# Reshaping a nanobody against a MarR-type protein

An arginine sits near the end of a helix in this HTH marR-type domain-containing protein, offering a binder both a long stalk to lean on and a charged tip for hydrogen bonds. Beside it is a greasy leucine.

Target sequence: MNISSGMVVAARHWRRICQSTLVNYGISEACAVPLLMIGRLGEGVRQVTVAHAAGMESPSLVRLLDQLCNAGYACRTEDPNDRRAKCLSLTDSGRELVQSVEAELVRLRGDVLAGISPADLEAALRVIRAFESAVQLPAVPS

Starting nanobody: DVQLQASGGGSVQAGGSLRLSCVASQNPYFFWSMGWYRQVPGSQRERVALIFGNIKIYAGSVEGRFTISRDNAKNSIYLQMNNLKPEDSAVYYCRATLYKIYWGQGTQVTVSS

Modelled complex:
């Protein structure tokens, strides 16, 4: 299997591992994506920024955010400088959930990568960066 | 564990430039995001600029004047701050996110009119 097709297959397998783990926290993979993204991008992030980072259409994101808010994990507020923009943050329960899920994902990565030398990890990162650099993304508002 | 060392602060007159540096103990690519926050006394820290993968995010108040960049070979991120204004005066903190949030030591930026 060459590097490019191997990356596609590996990404699909990693997603399945993550999905199996997320069920233990009582959230769907679909809801986990925006939830984790709010934490990774920082609370107060604009909704359009989360949609861009997650590769998600706005109506799909709105539906998932509704579910997260109803479950008590997230909240939406208007941007004080632009009333049409929504900013996203986490509740205390949402922050605890994000921290627990992220910590578990770090453990899973550690297990998957056990026995891979630091030199091999760095080489793999160079390959990933080459593919990432082939697609230029614009800066987005915070 | 993870250590972030910020530097490059100082005093400058309005319209001037400064470049902040943050050196991480790990390659910046391992973090979900790295960036810069700033704080004036009595206020909460505010996001100034952030790198998430290939995405760069700026606060509206600094867009067009500040540029965030990453040098993975040097385990560093930078904030180039041009056309500085007195309201940019603050303590600037480097931040990185993995499973938790890591903060560097603050570096003071003072812009006089």

Every structure and outcome here is a computer prediction, not a measurement. Numbering runs sequentially along each chain, not by antibody convention, and the target's arginine and leucine are Arg40 and Leu41. A script chose the swaps, making each candidate from the running best.

## Candidate 1: F52T

With F52T, this binder was predicted to grip the target far worse. Phe52, in the nanobody's CDR2 loop, had nestled among the target's Met37, Arg40, Leu41 and Ala53. With threonine there, the model found no reliable binding arrangement. A small polar side chain probably could not fill that largely greasy patch. The starting design stayed the running best.

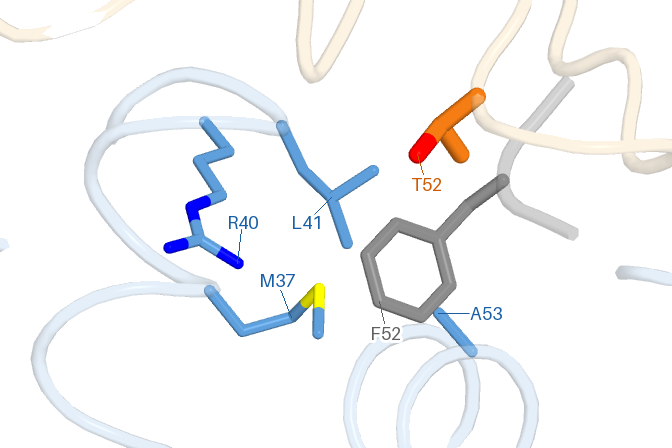
F52T, with the old side chain in gray, the new one in orange, and target Met37, Arg40, Leu41 and Ala53 in blue. Each close-up shows one of several predicted models, with close polar atoms joined by dashes; some don't hold up in repeat predictions, and the text doesn't count them.

## Candidate 2: F52Y

If I had to sum up the prediction for F52Y in a word, it'd be better. Tyrosine still lay against the target's Met37, Arg40 and Leu41, giving up Ala53 but adding a hydrogen bond to Arg40. The binder's framework Arg47 also picked up target Val45. Unlike threonine, tyrosine offers a hydroxyl while keeping the ring, which may explain the gain. This became the running best.

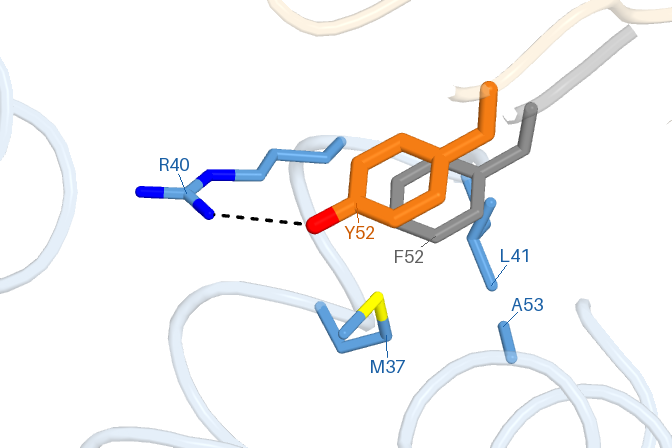
F52Y beside target Met37, Arg40, Leu41 and Ala53.

## Candidate 3: W32D

Our model suggested that W32D severely hindered recognition of the target. Trp32 in CDR1 had rested on target Arg40 and hydrogen-bonded to Glu102, whereas the aspartate variant could not be placed with confidence. Losing the broad ring and bringing a negative charge near that glutamate could both have hurt. Trp32 stayed.

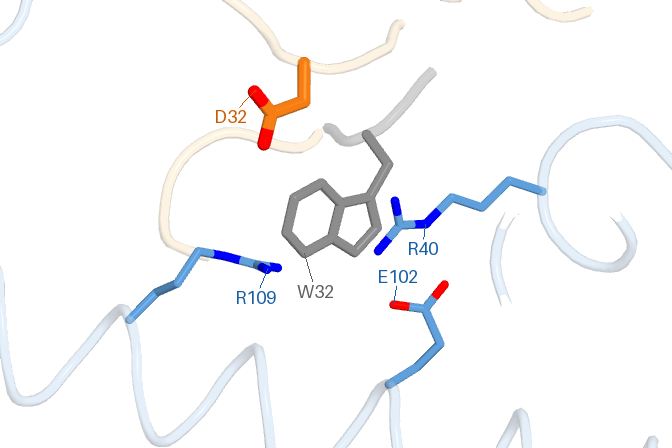
W32D with target Arg40, Glu102 and Arg109.

## Candidate 4: Y29R and L50D

With Y29R and L50D, the binder's predicted grip was far worse. Tyr29 in CDR1 had lain along target Leu125 and Arg129, hydrogen-bonding to the latter, while Leu50 in CDR2 met target Leu41. No convincing complex emerged, and both swaps were dropped. One put a positive charge near an arginine and the other put an acid against a leucine, so either could have been responsible.

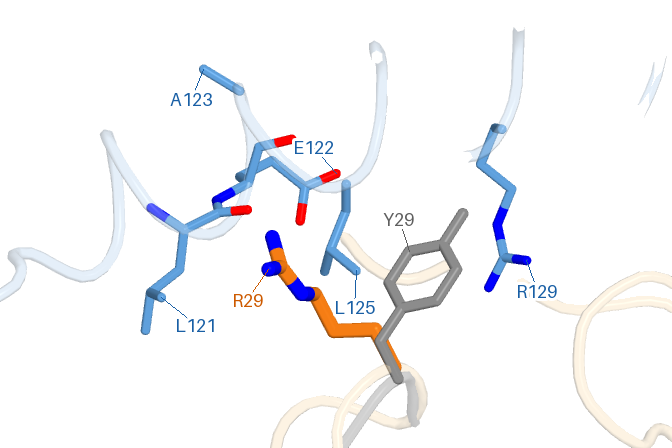
Y29R, laid onto the earlier design's pose, near target Leu121, Glu122, Leu125 and Arg129.

## Candidate 5: L98F

If I had to sum up L98F, the prediction would be much worse. Leu98 in CDR3 had touched target Val106, but phenylalanine found no lasting partner. The binder's Trp32 gained contact with target Arg109, while its Arg47 lost a hydrogen bond to the backbone of target Gly42. Perhaps the rigid ring could not fit where leucine had. The swap was discarded.

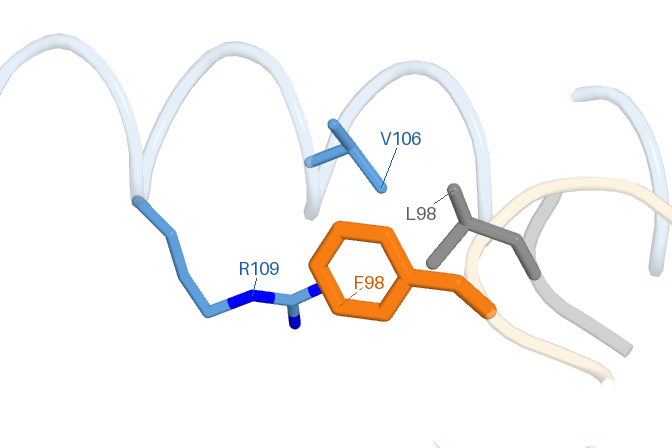
L98F near target Val106 and Arg109.

## Candidate 6: Y99P

Our model suggested that Y99P greatly impaired recognition of the target. Tyr99 in CDR3 had covered Glu102, Ala103 and Val106 on a target helix, and with proline the binder had no dependable placement. Proline lacks the aromatic surface and restricts the backbone, so it may have bent the loop as well as removing contacts. Tyr99 stayed.

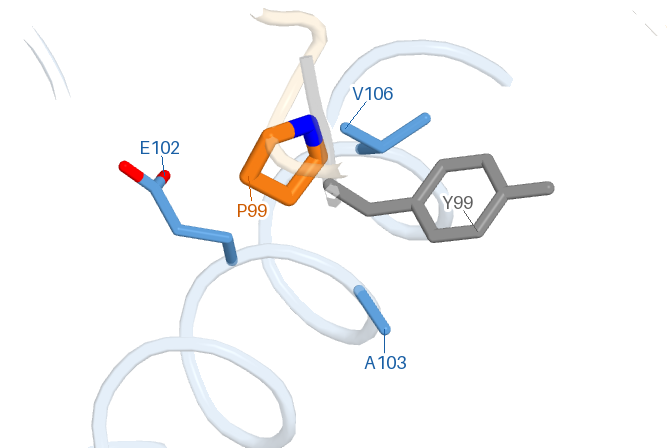
Y99P, overlaid on the earlier design's pose, with target Glu102, Ala103 and Val106.

## Candidate 7: N54S and Y99P

With N54S and Y99P together, the binder was expected to hold the target far less well. Asn54 in CDR2 had touched target Glu132, and Tyr99 had covered the helix around target Val106. The model could not settle on a complex, and the pair was rejected. Since Y99P alone had the same effect, this said little about serine.

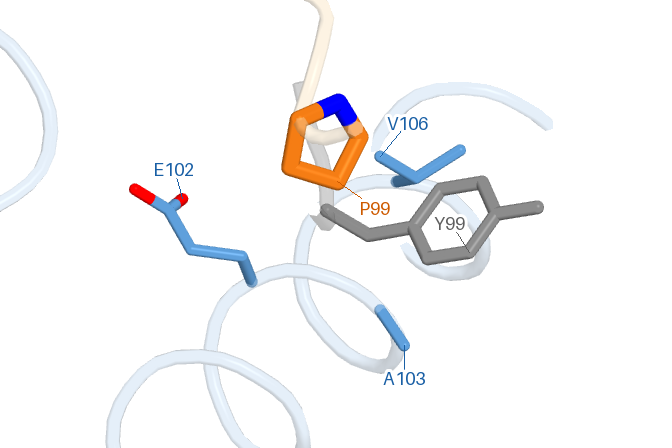
Y99P beside target Glu102, Ala103 and Val106.

## Candidate 8: I55G

My short summary of the prediction for I55G would be far worse. Ile55 in CDR2 had leaned on target His52 and Ala53, while glycine held no stable contact. The binder shifted, and its Tyr52 lost target Met37 and Arg40, including the hydrogen bond. Isoleucine's bulk seemed to brace the neighbouring contacts too, and it was retained.

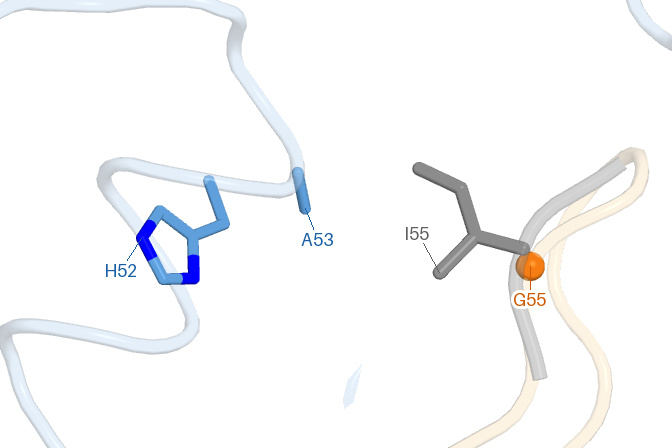
I55G next to target His52 and Ala53.

## Candidate 9: L50F and G53L

Our model suggested that L50F with G53L, both in CDR2, hindered recognition of the target. Phe50 kept leucine's contact with target Leu41 and added Arg40. Gly53 had only grazed target Arg129, and Leu53 made no consistent contact. Elsewhere, the binder's Arg47 lost target Val45, and its Arg95 lost a hydrogen bond to the backbone of target Gly39. Extra bulk at either position may have disturbed the fit. Neither swap was kept.

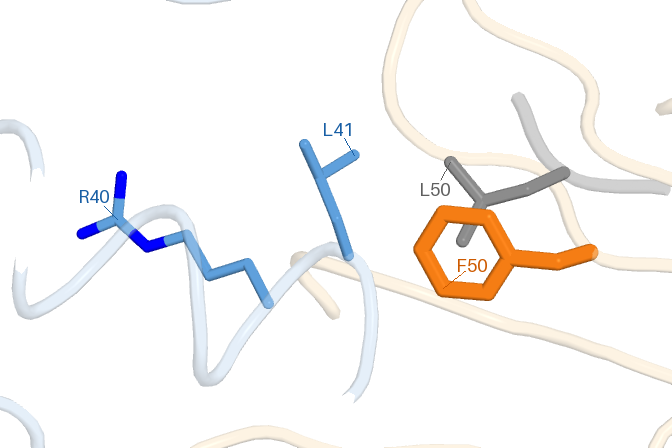
L50F with target Arg40 and Leu41.

## Candidate 10: I55L and T97F

With I55L and T97F, this binder was predicted to grip the target better. In CDR3, Thr97 had touched only target Arg40, whereas Phe97 spread across Gly39, Arg40 and Glu102. In CDR2, Leu55 kept target Ala53 but let go of His52. The binder's Tyr52 lost its hydrogen bond to target Arg40, and its Arg70 no longer sat close to the like-charged target Arg129.

The ring's wider coverage is a plausible reason for the gain, but neither swap was tested alone. Both entered the running best.

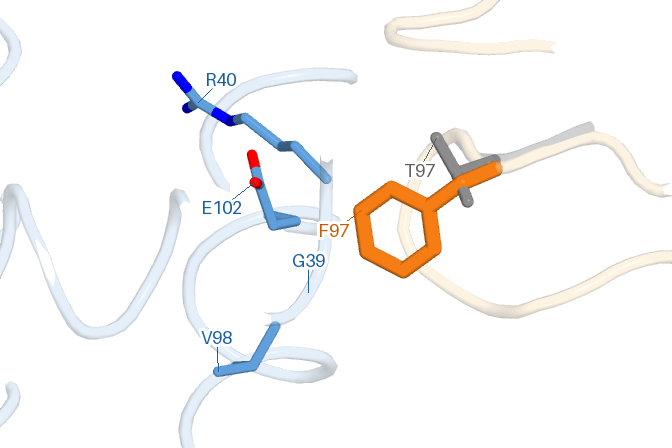
T97F among target Gly39, Arg40, Val98 and Glu102.

## Candidate 11: W32F

If I had to sum up the computed effect of W32F in a word, it'd be worse. Phenylalanine in this CDR1 position kept contact with target Arg40 and reached Arg109, but lost the hydrogen bond to Glu102. Tryptophan's larger ring system, or its ability to donate a hydrogen bond, apparently offered something phenylalanine could not. Trp32 remained.

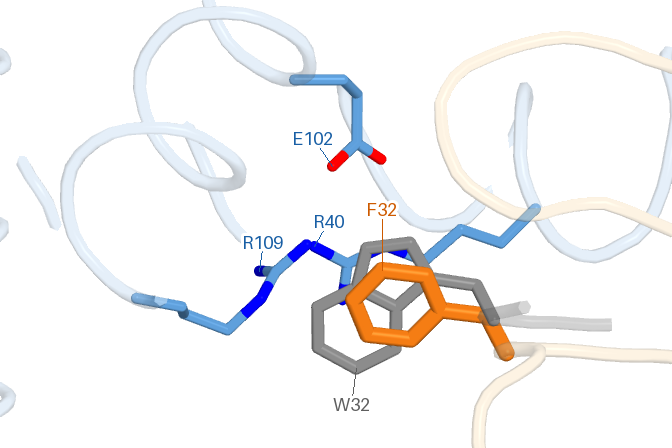
W32F near target Arg40, Glu102 and Arg109.

## Candidate 12: S33L

Our model suggested that S33L enhanced recognition of the target. Ser33 in CDR1 had hydrogen-bonded to the backbone of target Arg40, while leucine pressed against Arg40 and Leu41. The binder's Trp32 left target Arg40 and Glu102 for Ile128 and Glu132. Its Tyr37 gained a hydrogen bond to the backbone of target Leu41, and its Tyr29 stopped leaning on target Arg129.

The added greasy contact and the rearrangement around it seemed to outweigh the lost hydrogen bonds. S33L joined the running best.

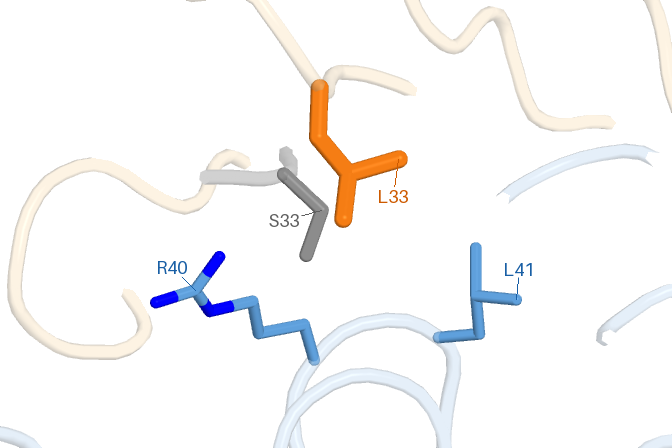
S33L beside target Arg40 and Leu41.

## Candidate 13: I57Y

With I57Y, the modelled grip on the target was far worse. Ile57 in CDR2 had touched target Thr49, plus Val140 and Ser142 in the target's tail. Tyrosine kept Thr49 but traded the tail for target His52 and Ala53, hydrogen-bonding to the histidine and to the alanine's backbone.

The binder's Asn54 and Leu55 also lost their holds on tail residues Val135, Leu137 and Val140. The new bonds probably could not pay for releasing that segment. Ile57 stayed.

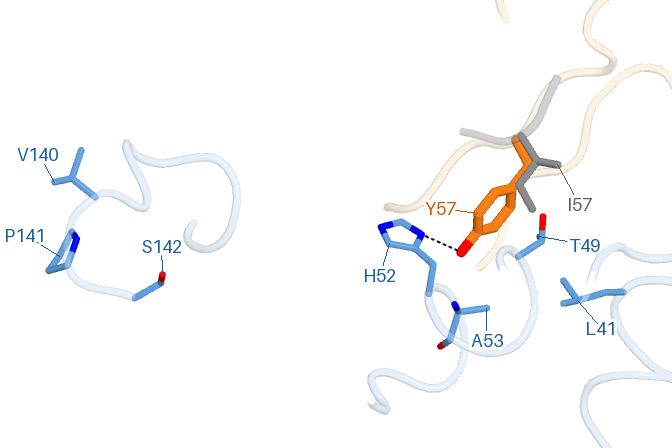
I57Y with target Thr49, His52, Ala53, Val140 and Ser142.

## Candidate 14: P28M

Summed up briefly, the prediction for P28M was much worse. Pro28 in CDR1 had merely brushed target Glu122, yet methionine left the binder without a trustworthy docked position. The contacts did not explain this, though proline may have been holding the loop in shape. The swap was dropped.

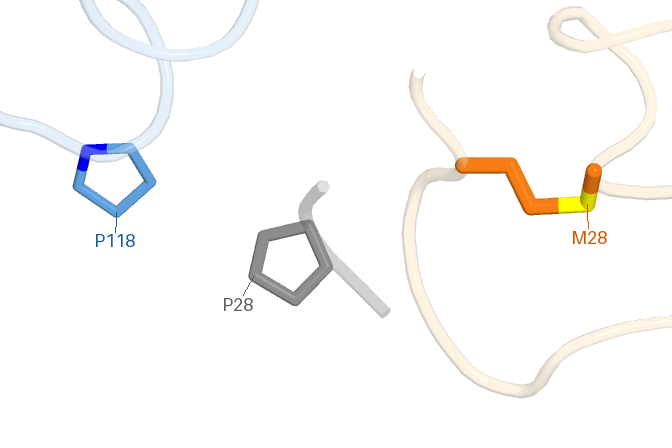
P28M, superimposed on the earlier design's pose, with target Pro118.

## Candidate 15: G53D and N54S

Our model suggested that G53D with N54S strongly hindered recognition of the target. In CDR2, Gly53 had lightly touched target Glu132, while Asn54 had hydrogen-bonded to the backbones of target Glu132 and Val135 and rested against Glu132 and Leu137. The variant gave no credible complex. Aspartate may have repelled the glutamate, or serine may have been too short to keep those bonds. Their effects could not be separated, and neither was kept.

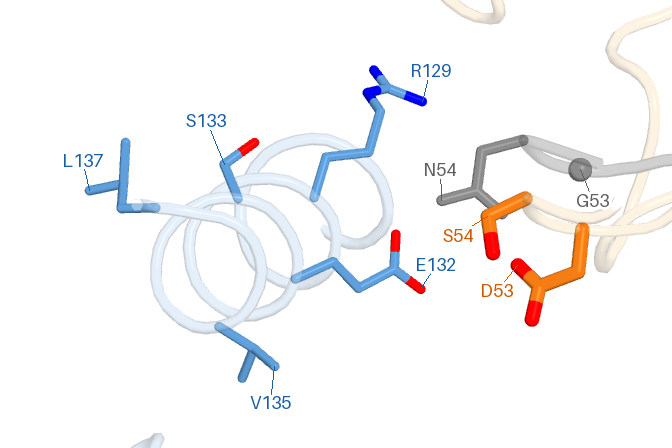
G53D and N54S near target Arg129, Glu132, Val135 and Leu137.

## What this target wants

The overall best was candidate 12, carrying S33L, F52Y, I55L and T97F. It was predicted to bind far better than the start, and its modelled interface was confident.

Final sequence: DVQLQASGGGSVQAGGSLRLSCVASQNPYFFWLMGWYRQVPGSQRERVALIYGNLKIYAGSVEGRFTISRDNAKNSIYLQMNNLKPEDSAVYYCRAFLYKIYWGQGTQVTVSS

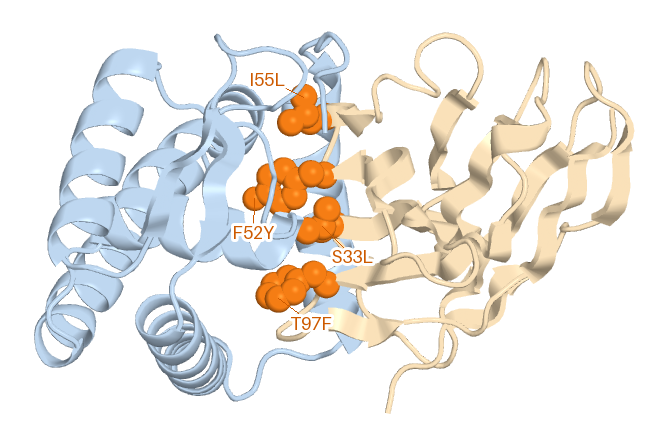
The final complex, with the target in pale blue, the binder in pale orange, and side chains that differ from the start as orange spheres.

The predictions favor surrounding the target's Met37, Arg40 and Leu41 with greasy and aromatic side chains: leucines at binder positions 33 and 50, tyrosine at 52, and possibly phenylalanine at 97. Along the other helices, they favor keeping the binder's Trp32, Leu98 and Tyr99, while its Tyr29 covers target Leu121 and Leu125.

They also favor holding the target's tail. The final binder did this with branched hydrophobic residues at 55 and 57, hydrogen bonds from Asn54, and backbone pairing through Lys56 and Tyr58.

On the binder, they argue against shrinking positions 32, 52 or 55, putting aromatic rings at 57 or 98, removing Pro28, or adding proline at 99. Charges at 29, 50 and 53 and extra bulk at 50 and 53 look risky too, though these were tried only in paired swaps.